# Mutating an antibody Fv against a Thoeris anti-defense 2-like domain-containing protein

The starting design is an antibody Fv whose heavy chain (HC) and light chain (LC) straddle a short helix of the target, a Thoeris anti-defense 2-like domain-containing protein.

Target: MRFEDALAALKMGDAVARSGWNGTGMFIVLMPALYLPPFNTQDTARKVNDRTAKWIGKDTPLDCQPYIAMFTAQKQWQPGWVASQADLLADDWVVVPVEA

Starting design: VH: EVQLQESGPSLVKPSQTLSLTCSVTGDSVTSLWWSWIRKFPGNKLEYMGYIDYSGETLYHPSLKSRISITRDTSKNQHYLQLSSVTTEDTATYYCANYNFTYWGEGTLVTVSA VL: DIVLTQSPATLSVTPGDSVSLSCRASQSVSQFLHWYQQKSHESPRLLIKYVDLRLSGIPSRFSGSGSGTDFTLSINSVETEDFGMYFCQQTYNEAFTFGGGTKLEIK

The two are predicted to dock like this:
């Protein structure tokens, strides 16, 4: 499929890959927006952690817009995948199964 | 596990507004959007529209003048309003998540004088 | 709107038979064609997405094929639990549409 179709699949919550990545296990996903209350928020584990609070402050929420992330051949997540022009113009995009 | 449940009146009079609630429970589920679908007598399914994570909506063109989808994120609820109903709006109404893997049980709404 | 036409409307079979259900689109939907099962008094259940990607937990006797405008759901050796309605759905454009359904019933 073309990239515009791959993007539609990403928005549906599916993972996509280029078939030309030749079995590396790489794929991309759309990470949805994330809101976390400030580090100094009581009575919840779902809040800004100390690593992020170091940079934004203990009373600042995390208000994160959606982004595309890549699962690399090293089995690591790389936030902020950027499409090349070759990726945008490619027609070898495929939806791939991903175990949750 | 995510669970969805529709609720609201089962009988609505013509020209009134049909109002339904979808309640979402279970572990934290991040979703790109939440959808409403209805099934008419005779087994015809119609996609009605969605509301996304930012509160933006997209509606099926045939419903655009009568439909409103809203949400309350603090309650994990989404709402369907369909105004100026007729007997042709009699259907089973479902809510579903963005990839249609989780559906509510459905609620039958009858529009009758 | 993209019209999805399913045929046959009803398919009467004996358990153990193999069947094929057709879905035809009024225009190309690329690979954005999905299949649902709906049993009596239940909500729809997604079986196959993107033509041929079977969801986890769906039996291997279900398979999908096709492209563009012509799509097929195949059930190899129908079991008694498979009887019910089957719908195709396109998500190629934002005006998502469903087919009219095929009823799979016991002969």

Binder residues carry HC or LC, all others are the target's, and numbering runs sequentially along each chain. The HC covers the helix end at Lys11 and Met12 and reaches the loops bearing Pro32 and Pro66. The LC rests on Asp5, Ala8, Ala9, Asp14 and Val95.

Every structure and effect here is a computed prediction, untested by experiment. Each step mutates the best design so far, called the parent.

## HC p.Tyr53Val

HC Tyr53, in CDR-H2, lies against Ala33 and Pro66. What does a small, branched valine do here?

Predicted affinity is essentially unchanged, and the parent stays. Valine reaches only Ala33, so the Pro66 contact seems dispensable.

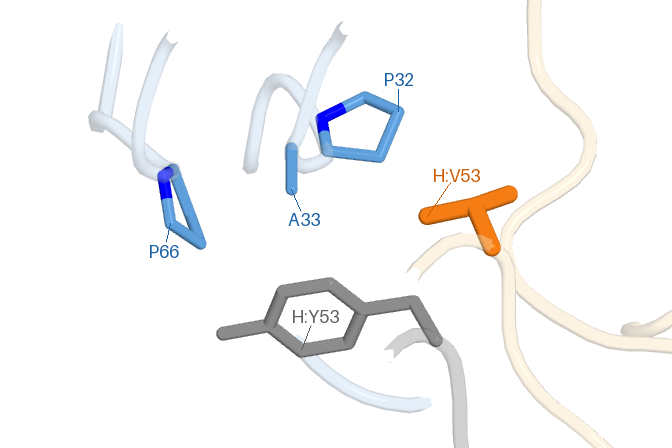
HC p.Tyr53Val near Pro32, Ala33 and Pro66, with the old side chain gray, the new one orange and target residues blue. Only one of the repeated predictions is pictured each time, with dashes for its possible hydrogen bonds; the text counts only contacts that most of the models share.

## HC p.Asn99Trp

HC Asn99, in CDR-H3, grazes Met12. How does a bulky tryptophan fare?

The predicted effect is neutral, so it is not kept. Tryptophan hydrogen-bonds to the Met12 backbone and covers Met12, Gly13 and Asp14. However, HC Leu32 loses Lys11 and HC Phe100 loses Met12, which may cancel the gain.

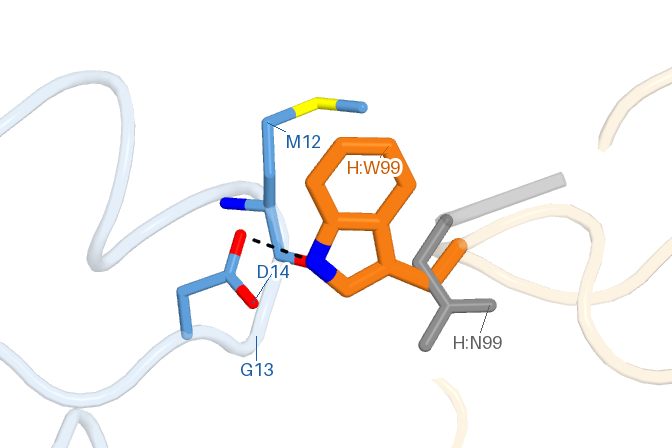
HC p.Asn99Trp with Met12, Gly13 and Asp14.

## HC p.Trp33Tyr

HC Trp33, in CDR-H1, presses on Lys11 and Met12. What follows from a smaller aromatic ring?

The variant is predicted to bind about as tightly as the parent, which stands. Tyrosine only brushes Lys11, suggesting that tryptophan's broad contact is not essential.

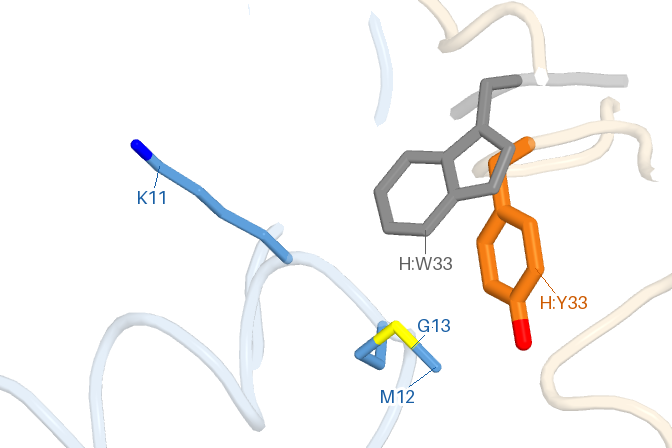
HC p.Trp33Tyr with Lys11, Met12 and Gly13.

## HC p.Tyr98Ser

HC Tyr98, in CDR-H3, covers Met12 and Gly13. What happens when serine takes its place?

Predicted affinity increases, making this the new parent. Serine hydrogen-bonds to the Met12 backbone, and HC Asn99 gains a backbone-to-backbone bond with the same residue. Removing the ring probably lets the loop approach the polar main chain at the helix end.

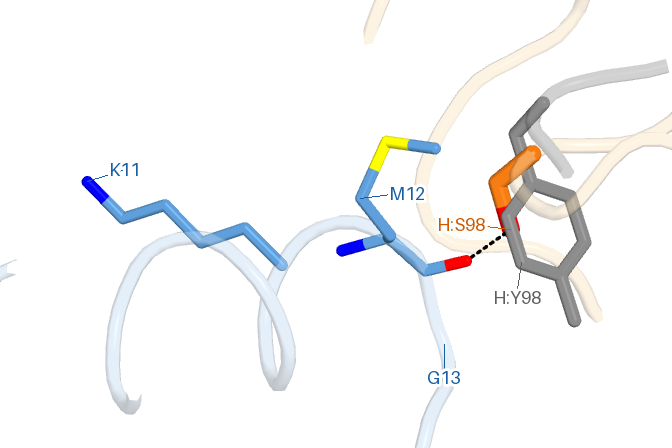
HC p.Tyr98Ser with Lys11, Met12 and Gly13.

## LC p.Phe32Lys/p.Phe96Ile

LC Phe32, in CDR-L1, sits on Asp5 and Ala8, while LC Phe96, in CDR-L3, touches Met12. How do a positive charge and an aliphatic side chain compare?

The pair is predicted to bind more weakly and is dropped. LC Lys32 forms a salt bridge with Asp5, but LC Ile96 makes no lasting contact, and both CDR-H3 hydrogen bonds to Met12 vanish. Those losses plausibly outweigh the bridge, though either mutation could be responsible.

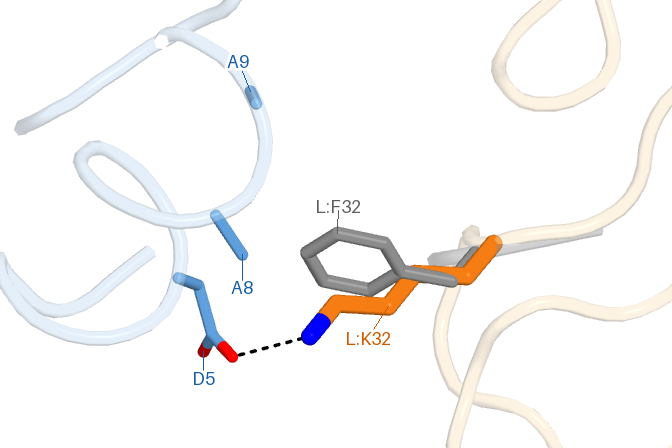
LC p.Phe32Lys with Asp5, Ala8 and Ala9.

## HC p.Trp33Phe/p.Tyr53Trp and LC p.Leu53Ile

In this parent, HC Trp33 touches Met12 and hydrogen-bonds to the Lys11 backbone. HC Tyr53 meets Ala33 and Pro66, and LC Leu53, in CDR-L2, skims Val95. What comes of reshaping all three?

The predicted effect is positive, and all three carry forward. HC Phe33 keeps Met12 without the hydrogen bond, HC Trp53 keeps both partners, and LC Ile53 settles against Val95. A closer nonpolar fit may explain the gain, which cannot be assigned to one mutation.

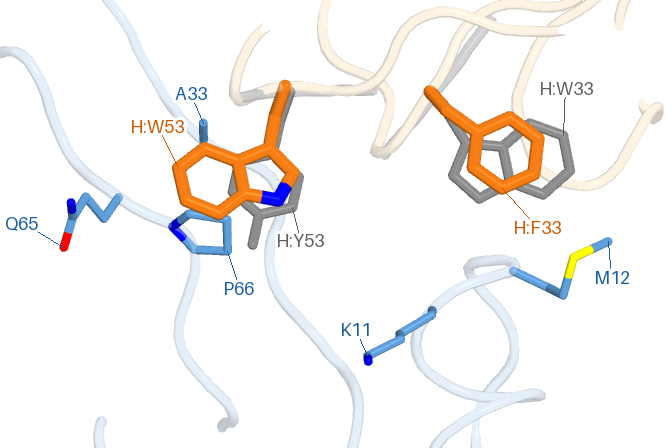
HC p.Trp33Phe/p.Tyr53Trp with Lys11, Met12, Ala33, Gln65 and Pro66.

## LC p.Tyr50Gly/p.Tyr92Trp

LC Tyr50, in CDR-L2, lies across Ala9, Asp14 and Val95 and hydrogen-bonds to Asp14. LC Tyr92, in CDR-L3, hardly reaches Asp5. What if the first loses its side chain and the second grows?

Predicted affinity decreases sharply, and the parent remains. The complex cannot be modelled reliably, so new contacts are unknown. The loss of the well-connected LC Tyr50 is the likelier cause.

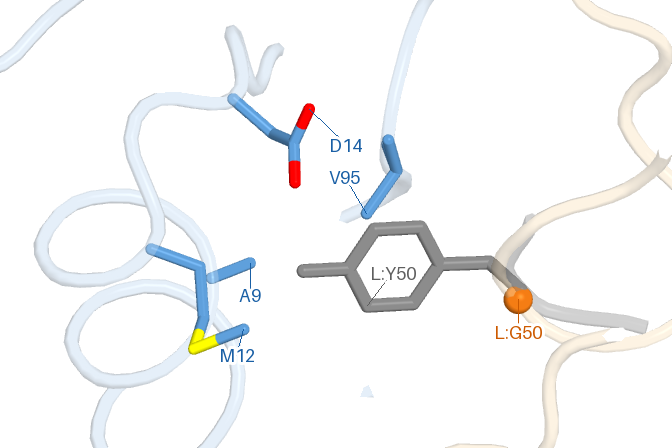
LC p.Tyr50Gly overlaid on the parent's pose, with Ala9, Met12, Asp14 and Val95.

## HC p.Ser31Met/p.Leu32Tyr and LC p.Tyr50Lys

In CDR-H1, HC Ser31 grazes Pro32, and HC Leu32 nestles among Lys11, Leu30 and Pro32. LC Tyr50 holds Ala9, Asp14 and Val95. How do two larger side chains and a lysine near Asp14 fare?

This variant is predicted to bind much more weakly and is discarded. No dependable pose emerges. Crowding in CDR-H1, removal of the LC ring, or both could be at work.

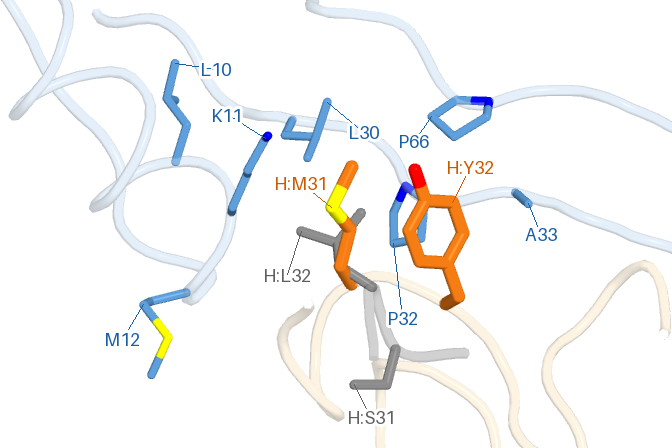
HC p.Ser31Met/p.Leu32Tyr with Lys11, Met12, Leu30 and Pro32 among the surrounding residues.

## HC p.Ser98Tyr and LC p.Ile53Leu

HC Ser98 hydrogen-bonds to the Met12 backbone, and LC Ile53 contacts Val95. What does restoring both starting residues do?

The predicted effect is negative, so the parent holds. LC Leu53 still meets Val95, but HC Tyr98 rests on Gly13 and both CDR-H3 bonds to Met12 disappear. This supports the idea that a ring here keeps the loop from the target backbone.

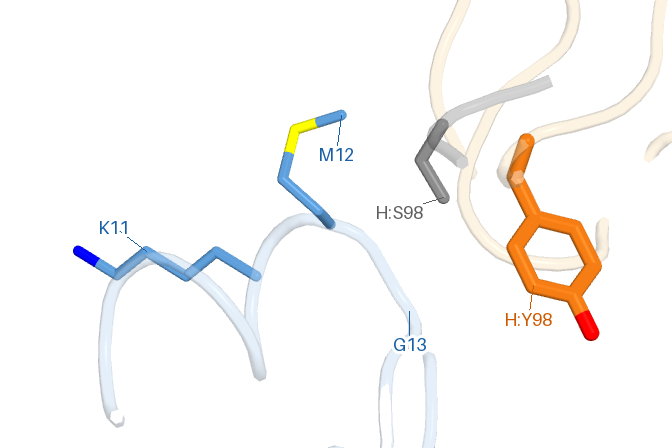
HC p.Ser98Tyr with Lys11, Met12 and Gly13.

## HC p.Leu32Ser/p.Phe33Arg/p.Ser98Phe

HC Leu32 touches Lys11, Leu30 and Pro32, HC Phe33 touches Met12, and HC Ser98 bonds to its backbone. What happens when polar and nonpolar character are swapped at each?

Predicted affinity decreases steeply, and none is kept. HC Arg33 bonds to the Lys11 backbone and HC Phe98 meets Met12, but HC Ser32 has no stable partner. Both CDR-H3 hydrogen bonds go, as does the HC Phe100 contact with Met12. Together these losses probably loosen the heavy chain's hold.

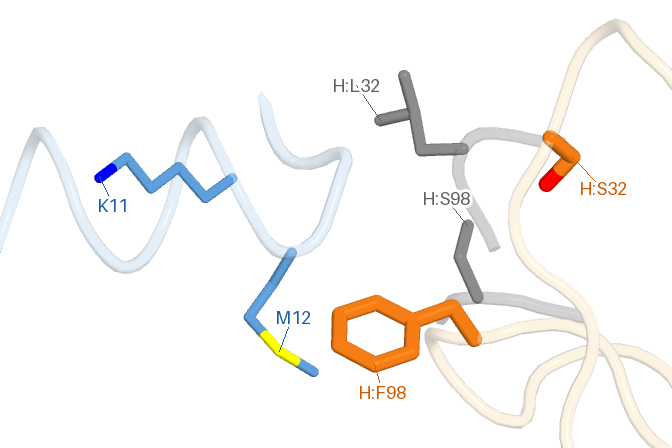
HC p.Leu32Ser/p.Ser98Phe with Lys11 and Met12, the parent overlaid on the new pose.

## LC p.Phe32Trp/p.Tyr50Asn

LC Phe32 now spans Asp5, Ala8 and Ala9, while LC Tyr50 covers Ala9, Asp14 and Val95. How does a larger ring pair with a small amide?

The predicted effect is strongly negative, leaving the parent in place. The binder's position is too uncertain to assign contacts. Asparagine can hydrogen-bond but probably cannot replace tyrosine's flat surface, and the tryptophan may contribute too.

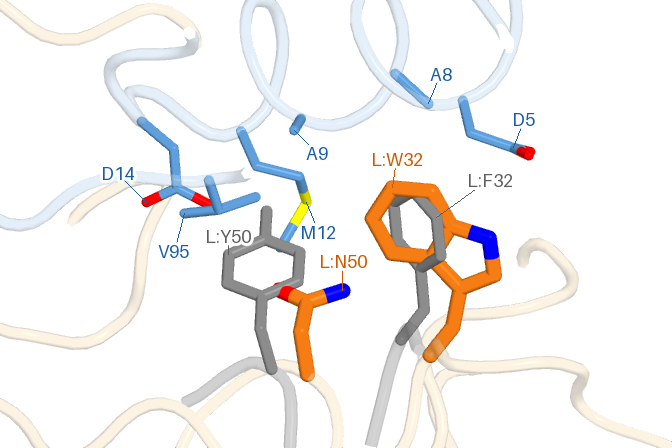
LC p.Phe32Trp/p.Tyr50Asn with Asp5, Ala8, Ala9, Met12, Asp14 and Val95.

## LC p.Gln31Glu/p.Phe32Leu/p.Asp52Ser

LC Gln31, in CDR-L1, brushes Met1, and LC Phe32 spans Asp5, Ala8 and Ala9. LC Asp52, in CDR-L2, has no consistent partner. What do a relocated negative charge and a leucine bring?

Predicted affinity holds about level, and the parent is retained. LC Glu31 and LC Ser52 remain peripheral, while LC Leu32 touches only Asp5. The ring's contacts with the alanines appear expendable.

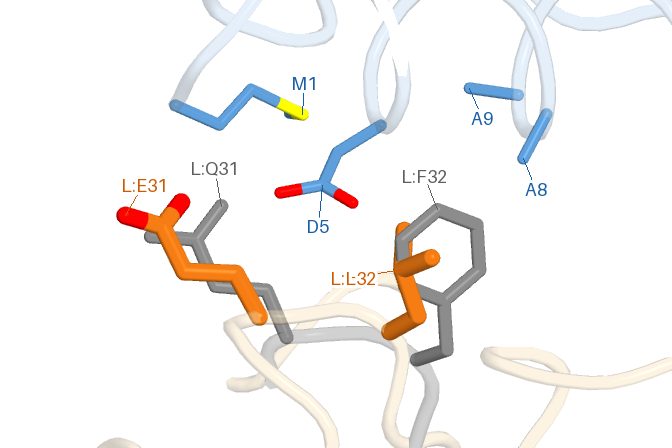
LC p.Gln31Glu/p.Phe32Leu with Met1, Asp5, Ala8 and Ala9.

## LC p.Phe32Leu/p.Tyr92Lys

LC Phe32 lies along the helix from Asp5 to Ala9, and LC Tyr92 just reaches Asp5. How does the same leucine behave alongside a lysine?

The variant is predicted to bind more tightly and becomes the parent. LC Leu32 rests on Asp5, with which LC Lys92 forms a salt bridge. Since the previous leucine variant was neutral, the charge pair is a plausible source, though lysine is never tried alone.

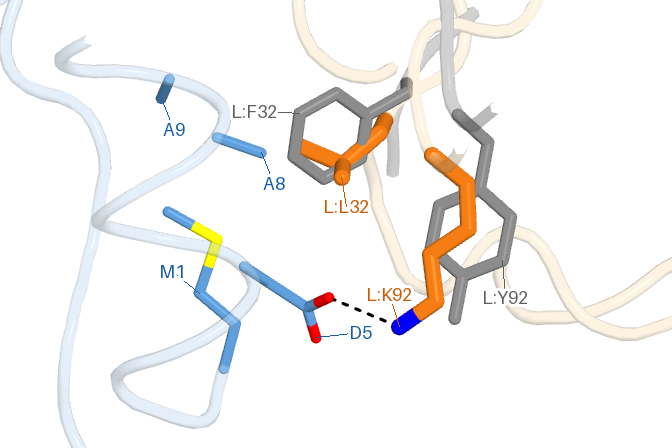
LC p.Phe32Leu/p.Tyr92Lys with Met1, Asp5, Ala8 and Ala9.

## HC p.Phe33Tyr and LC p.Leu32Ile/p.Tyr50Phe

HC Phe33 touches Met12, LC Leu32 touches Asp5, and LC Tyr50 covers Ala9, Asp14 and Val95, hydrogen-bonding to Asp14. What do three conservative swaps add up to?

Predicted affinity decreases greatly, so the parent stays. All three keep their packing partners, but LC Phe50 lacks the hydroxyl that bonds to Asp14. That loss is a reasonable suspect, although the other mutations may share the cost.

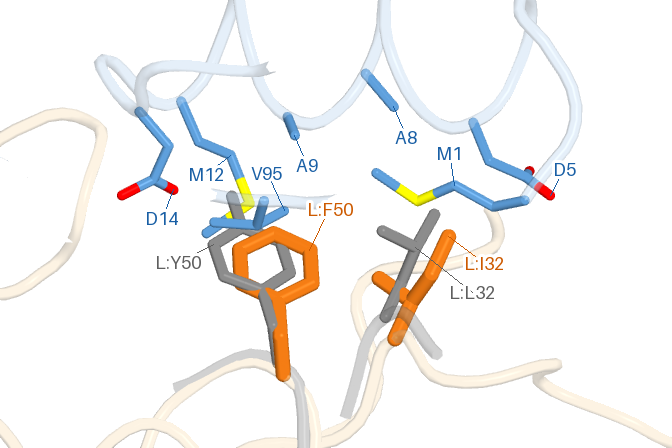
LC p.Leu32Ile/p.Tyr50Phe with Asp5, Ala9, Asp14 and Val95 among the nearby residues.

## LC p.Leu32Val

LC Leu32 leans on Asp5. What does a shorter, beta-branched side chain do?

Valine is predicted to bind more weakly and is not adopted. It still touches Asp5, so the contacts do not explain the decrease. Branching near the backbone may fit poorly, which could also apply to the preceding isoleucine.

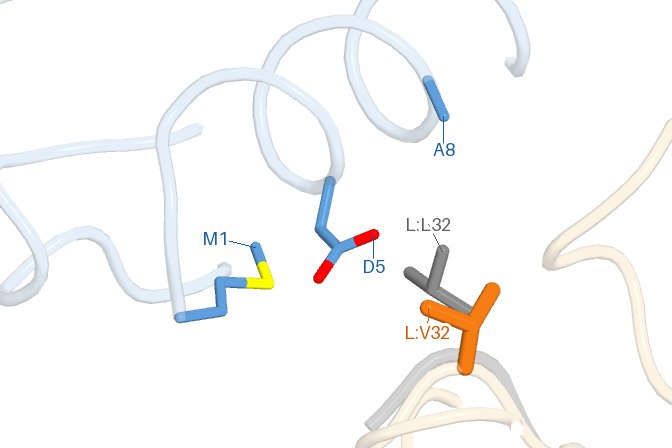
LC p.Leu32Val with Met1, Asp5 and Ala8.

## The resulting design

The best design carries HC p.Trp33Phe/p.Tyr53Trp/p.Tyr98Ser and LC p.Phe32Leu/p.Leu53Ile/p.Tyr92Lys. It is predicted to bind far more tightly than the start, with moderate confidence in the modelled interface.

Its sequence: VH: EVQLQESGPSLVKPSQTLSLTCSVTGDSVTSLFWSWIRKFPGNKLEYMGYIDWSGETLYHPSLKSRISITRDTSKNQHYLQLSSVTTEDTATYYCANSNFTYWGEGTLVTVSA VL: DIVLTQSPATLSVTPGDSVSLSCRASQSVSQLLHWYQQKSHESPRLLIKYVDIRLSGIPSRFSGSGSGTDFTLSINSVETEDFGMYFCQQTKNEAFTFGGGTKLEIK

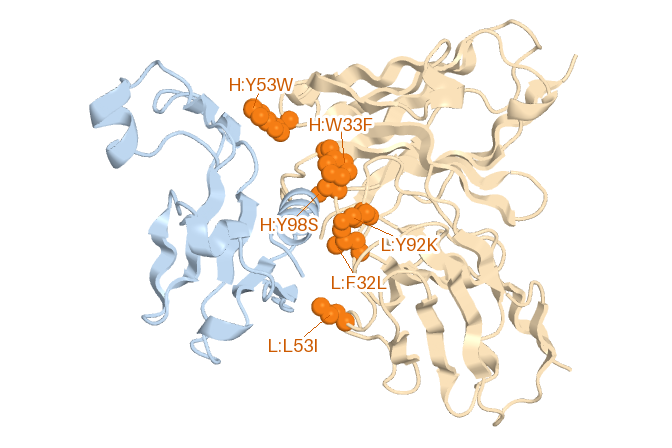
The whole final complex, with the target pale blue, the binder pale orange and side chains that differ from the start as orange spheres.

## What this target wants

The predictions favor surrounding Met12 with aromatic rings (HC Phe33, HC Phe100 and LC Phe96) while a small, polar HC Ser98 and the HC Asn99 main chain bond to its backbone. Nearby, HC Leu32 supplies nonpolar contact with Lys11, Leu30 and Pro32, and HC Trp53 covers Ala33, Gln65 and Pro66 at a more tolerant position.

On the light chain, they favor complementing both aspartates. Asp5 pairs with LC Lys92, beside LC Leu32. Asp14 takes a salt bridge from framework LC Lys49 and a hydrogen bond from LC Tyr50, whose ring joins LC Ile53 on Val95.

They disfavor rings at HC position 98, valine at LC position 32, and new contacts that cost the Met12 backbone bonds. HC Leu32 and especially LC Tyr50 look best left alone: every replacement comes with a large predicted loss, though always in company with other mutations.